Fitting a nanobody to a DUF1653 protein

Aromatic rings and positive charges make an awkward pair of demands on a binder. The rings offer surface to cover, while buried charges and hydroxyls need polar partners. This site, on a DUF1653 domain-containing protein from Faecalibaculum rodentium, mixes both across its strands and loops. All structures and binding outcomes here come from prediction, with nothing measured.

The target sequence: MKRELHVGRGYKHFCGKTYIPQKVVRNADNPEQLMVVYCYPNAGEWWVRSLDEFMSEVDHDKYPYVKQKYRFECAEDEEQE

The starting nanobody: QVQLVESGGGSVQPGGSLRLSCVVSGYISSVAVMGWFRQVPGKGLEWVSGIYIASGDTYYADSVKGRFTISQDNAKNTVYLQMNSLKPEDTAMYYCAADAILPHRPEPTRYWGKGTQVTVSS

Computed backbone of the complex, before any changes:
Amino acid sequence: MKRELHVGRGYKHFCGKTYIPQKVVRNADNPEQLMVVYCYPNAGEWWVRSLDEFMSEVDHDKYPYVKQKYRFECAEDEEQE
Amino acid sequence: QVQLVESGGGSVQPGGSLRLSCVVSGYISSVAVMGWFRQVPGKGLEWVSGIYIASGDTYYADSVKGRFTISQDNAKNTVYLQMNSLKPEDTAMYYCAADAILPHRPEPTRYWGKGTQVTVSS
Repeated sequence: MKRELHVGRGYKHFCGKTYIPQKVVRNADNPEQLMVVYCYPNAGEWWVRSLDEFMSEVDHDKYPYVKQKYRFECAEDEEQE
Repeated sequence: QVQLVESGGGSVQPGGSLRLSCVVSGYISSVAVMGWFRQVPGKGLEWVSGIYIASGDTYYADSVKGRFTISQDNAKNTVYLQMNSLKPEDTAMYYCAADAILPHRPEPTRYWGKGTQVTVSS
């Protein structure tokens, strides 16, 4: 499977909110770990999460009713279906 | 922040019906998904049904499809589980759950009710 992060595009989290990745950065405490800086538009809240986690699949054991495969999906991910 | 109170449990014979209710209070505007889980003593927790509050979309475990119906009454902040054609295998403690989206949390926060017992037996 080959997913690419598209900075500046909307990603729908499985909770229903759309977030926008702004930058990919290194974790100074673990420089091999890439991190995604992302925000919820107009809310003024900013988050950071590892790239691997941002691009990862939903835990369907915890959320069995969620149909979304990935924790964050953009429109280009949906073309693969 | 979100409180859930279940009611409507009880004893019923096989083939009978019950309606469970879950009243939501507190920060209800944060609740995105409501659902029901059940647990038989000594077994793991089993998801039963869920509803997305905004869209009204409903989802069911295969074991209850066609027999159970989840619905909502937003004016009363209540979610219902109509359980028809009950079987002894449906005997369990039923828990209401809410997945809330909080502004300072990166993931949904799950809240649980205290549970209501459903017993299906002759």

Numbering runs sequentially along each chain, without an antibody scheme. At the start, the binder's Val33, Trp47 and Tyr52 gather around target Tyr65, to which binder Asp99 and Arg110 hydrogen bond. The rest of the CDR3 loop reaches target His13, Cys15, Lys17, Trp47, Arg49 and Arg71, among others. At each step, a script mutates the best binder so far, the parent sequence.

The first step changes Asp57 to Asn in CDR2 and His104 to Gly in CDR3. Predicted binding is reduced. Asp57 has no lasting target contact, and His104 only grazes target Glu45 and Trp47. The variant has no reliable pose, which the loss of such faint contacts does not explain.

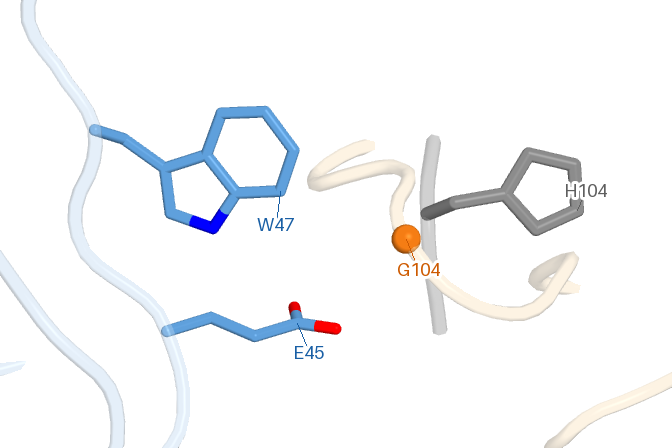
His104 to Gly beside target Glu45 and Trp47, with the old side chain gray, the new one orange and the target's residues blue. The close-ups each come from a single predicted structure, whose polar contacts are dashed; the text counts only contacts that most of the models share.

Next come Tyr52 to Leu in CDR2 and Asp99 to Leu in CDR3, and predicted binding falls. Both original residues meet target Tyr65, one through ring contact and the other through a hydrogen bond. Leucine offers neither a ring nor a polar group, and the variant cannot be placed with confidence. Either mutation could be responsible.

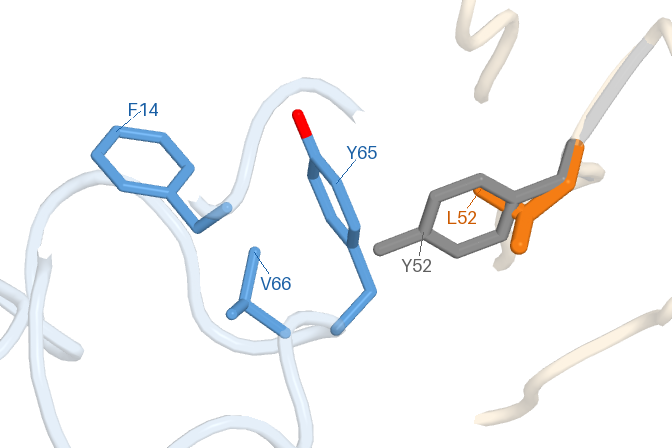
Tyr52 to Leu, laid onto the earlier pose, with target Phe14, Tyr65 and Val66.

Changing Arg110 to Tyr in CDR3 reduces predicted binding. The arginine lies against target Tyr63 and hydrogen bonds to target Tyr65 and the Lys62 backbone. With tyrosine, no convincing pose emerges. A stiff ring probably cannot replace a long, flexible hydrogen bond donor here.

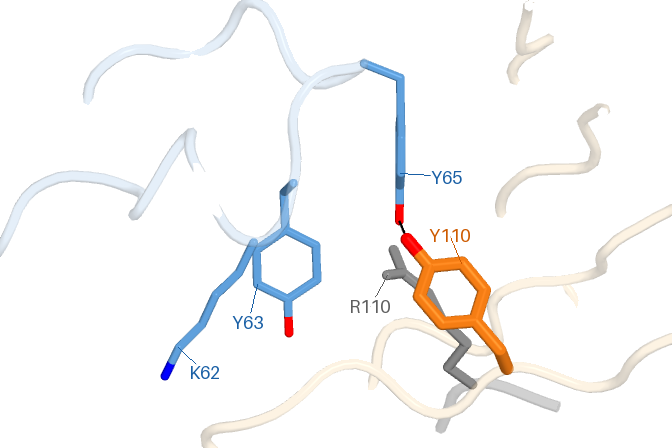
Arg110 to Tyr with target Lys62, Tyr63 and Tyr65.

With Pro106 to Leu in CDR3, predicted binding is essentially unchanged. Proline rests on target Trp47. In a shifted pose, leucine meets target Arg49, Glu53 and Phe72, and its backbone hydrogen bonds to target His13. Binder Ala32, Tyr52 and His104 also gain contacts, but binder Glu107 loses its salt bridge to target Arg49. Gains and losses may cancel, and the parent sequence stays.

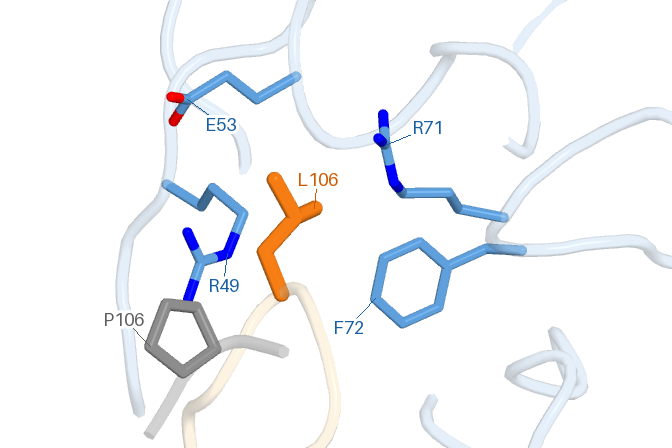
Pro106 to Leu, the old binder laid onto the new pose, with target Arg49, Glu53, Arg71 and Phe72.

The fifth step pairs Ile101 to Tyr with Glu107 to Asp, both in CDR3. Predicted binding is improved. Tyrosine keeps isoleucine's contacts with target Cys15 and Lys17, and adds hydrogen bonds to target His13 and the backbone from Cys15 to Lys17. The shorter aspartate gives up a hydrogen bond to target His13 but retains the salt bridges to target Arg49 and Arg71. Binder Ala32 and Val33 now reach target Cys15, and binder Tyr52 bonds to the target's Phe14 backbone. Both mutations enter the parent sequence.

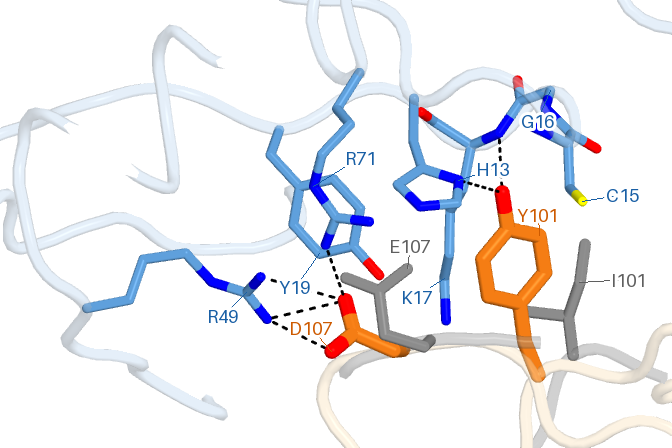
Ile101 to Tyr and Glu107 to Asp with target His13, Cys15, Gly16, Lys17, Tyr19, Arg49 and Arg71.

Asp99 to Arg and Pro108 to Gln, both in CDR3, together reduce predicted binding sharply. Asp99 hydrogen bonds to target Tyr65, while Pro108 sits against target His13 and Cys15. The variant has no dependable pose. Reversing a charge or loosening the loop could each do this.

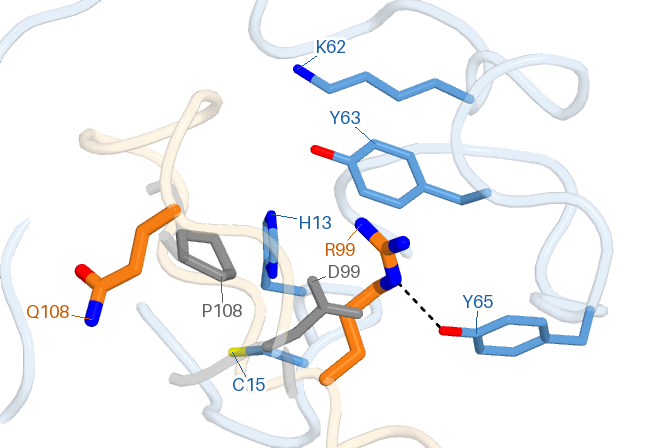
Asp99 to Arg and Pro108 to Gln with target His13, Cys15, Lys62, Tyr63 and Tyr65.

When Asp107 goes to Ser and Arg110 to Asn, predicted binding is greatly reduced. Serine cannot make salt bridges to target Arg49 and Arg71, and asparagine is probably too short for arginine's span across target Lys62, Tyr63 and Tyr65. With both charges gone, the placement becomes uncertain.

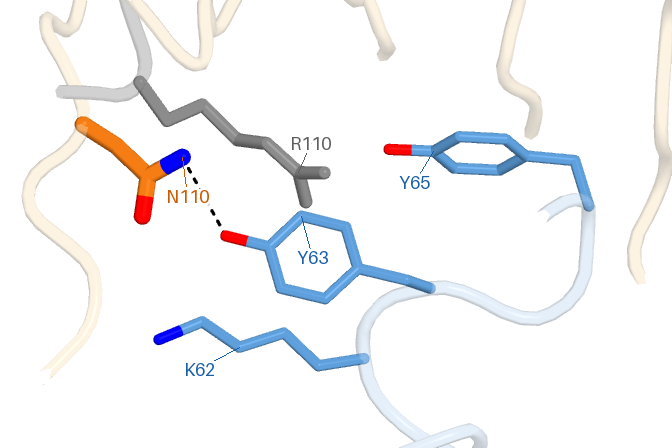
Arg110 to Asn with target Lys62, Tyr63 and Tyr65.

Val33 to Ile, in CDR1, leaves predicted binding about the same. Both side chains touch target Cys15 and Tyr65, so the extra carbon finds no new partner. Binder Tyr52 loses contact with target Tyr65, and binder Tyr101 loses its bond to the target's Cys15 backbone. Valine remains.

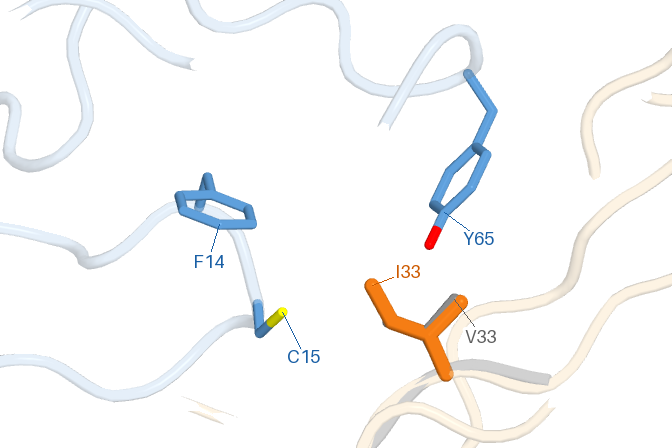
Val33 to Ile with target Phe14, Cys15 and Tyr65.

The ninth step takes Tyr101 to Leu, and predicted binding declines. Of tyrosine's contacts from target His13 to Lys17, leucine keeps only Cys15, with no hydrogen bonds. Binder Ala32, Val33 and Tyr52 also lose the contacts gained in step five. This isolated change suggests that tyrosine's reach and hydroxyl offer more than a plain hydrophobic group can.

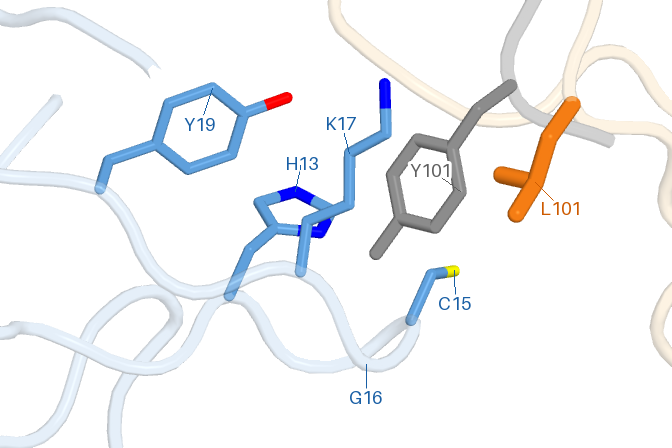
Tyr101 to Leu with target His13, Cys15, Gly16, Lys17 and Tyr19.

Combining Pro103 to Ser with Pro106 to Leu in CDR3 improves predicted binding. Pro103 has no persistent contact, whereas serine hydrogen bonds to target Lys17, Tyr19 and Glu45 and touches target Trp47. Leu106 trades proline's contact with target Trp47 for Arg49, Glu53 and Arg71. It also bonds to target His13 through its backbone, which now has the amide hydrogen that proline lacks. Binder Tyr101 loses its own bond to that histidine. Leucine alone made little difference earlier, so the gain may come from serine or from the combination. Both are carried forward.

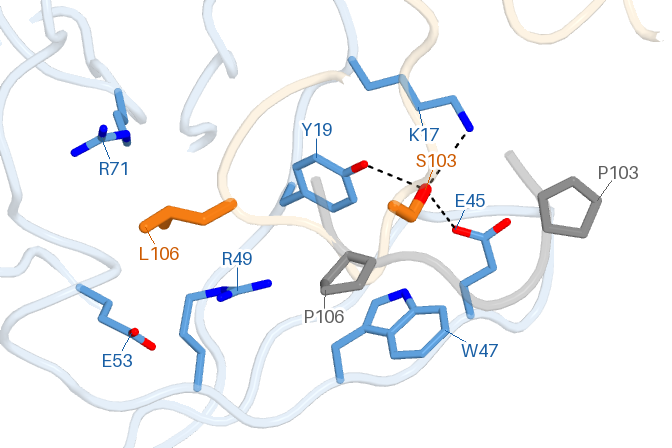
Pro106 to Leu and Pro103 to Ser, the old binder laid onto the new pose, with target Lys17, Tyr19, Glu45, Trp47, Arg49, Glu53 and Arg71.

Asp99 to Val arrives with His104 to Met, and predicted binding drops steeply. Valine cannot keep the hydrogen bond to target Tyr65. His104 by now leans on target Trp47 and bonds through its backbone to target Arg49. The variant has no trustworthy pose, so methionine's part is unclear.

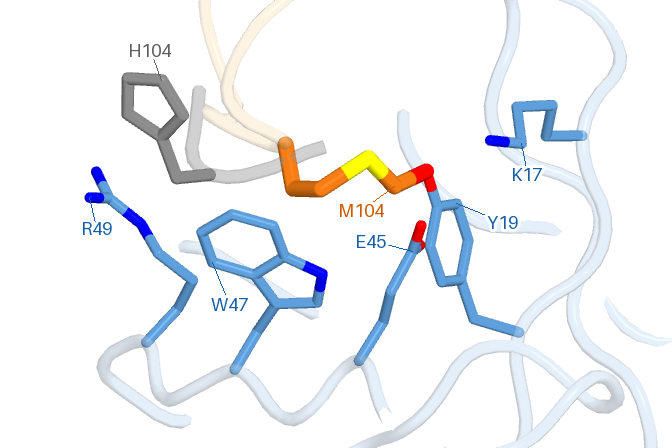
His104 to Met with target Lys17, Tyr19, Glu45, Trp47 and Arg49.

Step twelve is His104 to Gly alone. Predicted binding is greatly improved. The ring's contact with target Trp47 goes, but the backbone keeps its hydrogen bond to target Arg49 and adds others to target Tyr19 and Tyr38. Binder Tyr101 also bonds to target Tyr19. Removing the side chain probably lets the loop settle closer, and glycine joins the parent sequence. In step one, the same mutation came with Asp57 to Asn and a loop still holding Pro103 and Pro106, and either difference could explain the contrast.

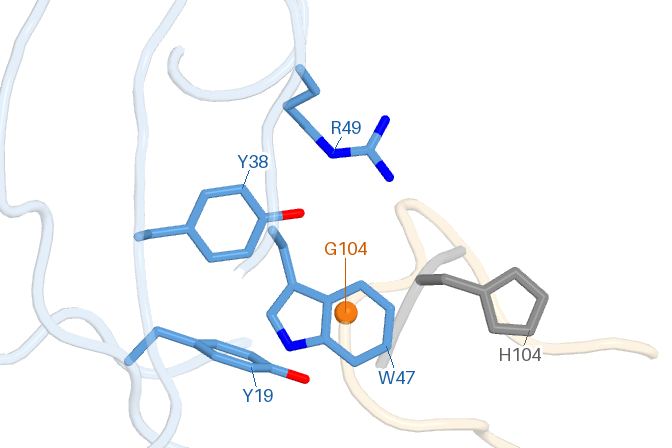
His104 to Gly with target Tyr19, Tyr38, Trp47 and Arg49.

After Asp107 to Phe and Arg110 to Gly, predicted binding is much reduced. In the parent sequence, both residues touch target Tyr63, with Asp107 forming a salt bridge to target Arg71 and Arg110 bonding to the target's Lys62 backbone. Neither replacement has a side chain capable of those bonds, and the pose is unresolved.

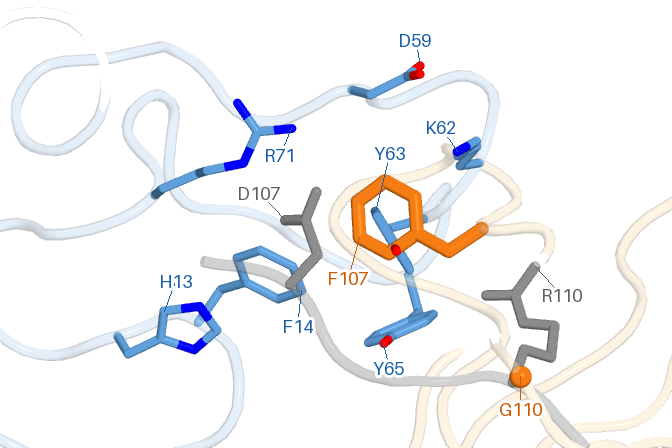
Asp107 to Phe and Arg110 to Gly, laid onto the earlier pose, with target His13, Phe14, Asp59, Lys62, Tyr63, Tyr65 and Arg71.

Ile28 to Thr in CDR1, together with Leu106 to Pro, brings a large reduction in predicted binding. Ile28 makes no regular target contact. Proline cannot donate leucine's backbone hydrogen bond to target His13, and no clear pose is found. Earlier designs tolerated proline, so the remodelled loop may have come to depend on leucine, though an effect of Thr28 cannot be excluded.

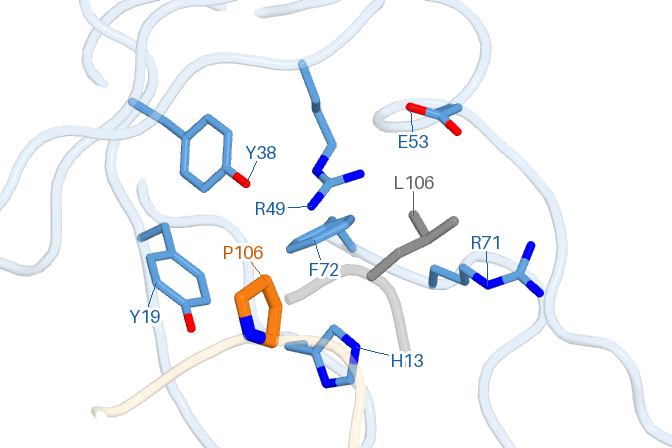
Leu106 to Pro, laid onto the earlier pose, with target His13, Tyr19, Tyr38, Arg49, Glu53, Arg71 and Phe72.

Mutating Tyr101 to Pro strongly reduces predicted binding. Tyrosine covers target His13, Cys15, Lys17 and Tyr19 and hydrogen bonds to the last of these. Proline, like leucine before it, reaches only Cys15. Binder Ser103 and Asp107 lose some contact too, suggesting that the tyrosine supports the surrounding loop.

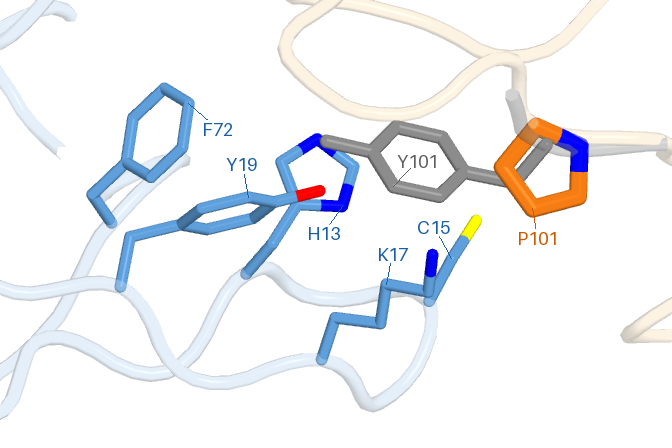
Tyr101 to Pro with target His13, Cys15, Lys17, Tyr19 and Phe72.

With Arg105 to Glu and Leu106 to Thr in CDR3, predicted binding is far lower. Either residue at 105 only brushes target His13, Arg49 and Phe72. Threonine keeps leucine's contacts and adds a hydrogen bond to target Glu53, while binder Ser103 and Asp107 lie less closely against target Lys17 and Arg71, respectively. These modest changes do not explain so large a drop.

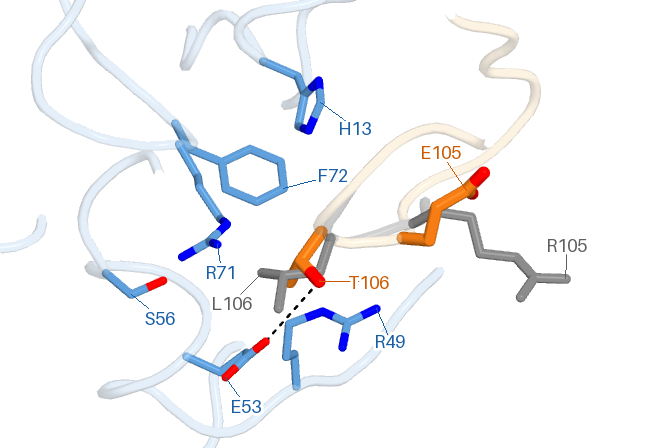
Leu106 to Thr and Arg105 to Glu with target His13, Arg49, Glu53, Ser56, Arg71 and Phe72.

Asp107 to Ile, on its own, greatly reduces predicted binding. Aspartate sits between target Tyr63 and Arg71, forming a salt bridge with the arginine. Isoleucine offers that charge no partner, and the variant has no credible pose. A need for an acid here would also fit the serine and phenylalanine results.

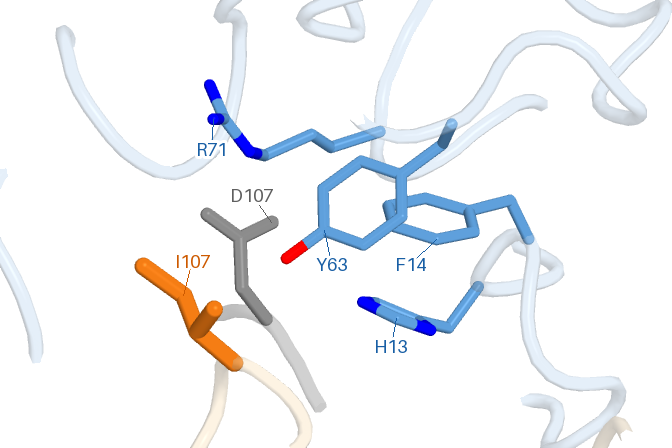
Asp107 to Ile, laid onto the earlier pose, with target His13, Phe14, Tyr63 and Arg71.

The best design comes from step twelve, with a confidently modelled interface and predicted binding far above the start. It carries Ile101 to Tyr, Pro103 to Ser, His104 to Gly, Pro106 to Leu and Glu107 to Asp.

Its sequence: QVQLVESGGGSVQPGGSLRLSCVVSGYISSVAVMGWFRQVPGKGLEWVSGIYIASGDTYYADSVKGRFTISQDNAKNTVYLQMNSLKPEDTAMYYCAADAYLSGRLDPTRYWGKGTQVTVSS

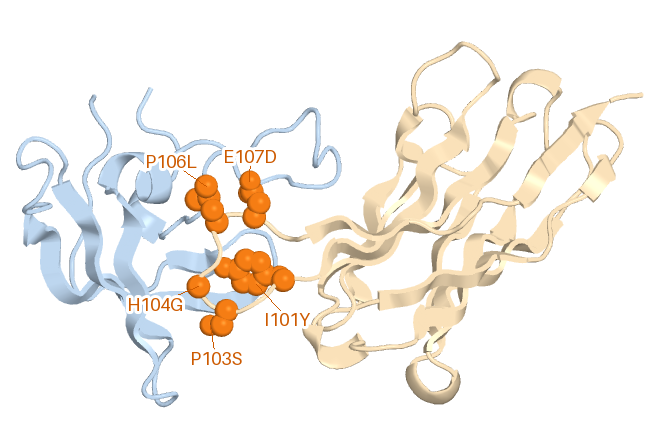
The whole final complex, with the target pale blue, the binder pale orange and the side chains that differ from the start as orange spheres.

The predictions favor a CDR3 that brings both backbone and polar side chains up to this target. That means tyrosine at 101 over target His13, Cys15, Lys17 and Tyr19, a small polar serine at 103, and glycine at 104 to present backbone to target Tyr19, Tyr38 and Arg49. In that loop, they favor leucine at 106, an acid at 107 facing target Arg71, and arginine at 110 beside target Lys62 and Tyr63. Around target Tyr65, binder position 33 accepts valine or isoleucine. Binder Tyr52, Asp99, Arg105 and Pro108 seem worth keeping, though each is changed only alongside another mutation.

The changes to avoid, by these predictions, are leucine or proline at 101, an uncharged residue at 107, and losing the arginine at 110. Despite its many rings, this site appears to favor well-placed hydrogen bonds and a matched charge over added hydrophobic bulk.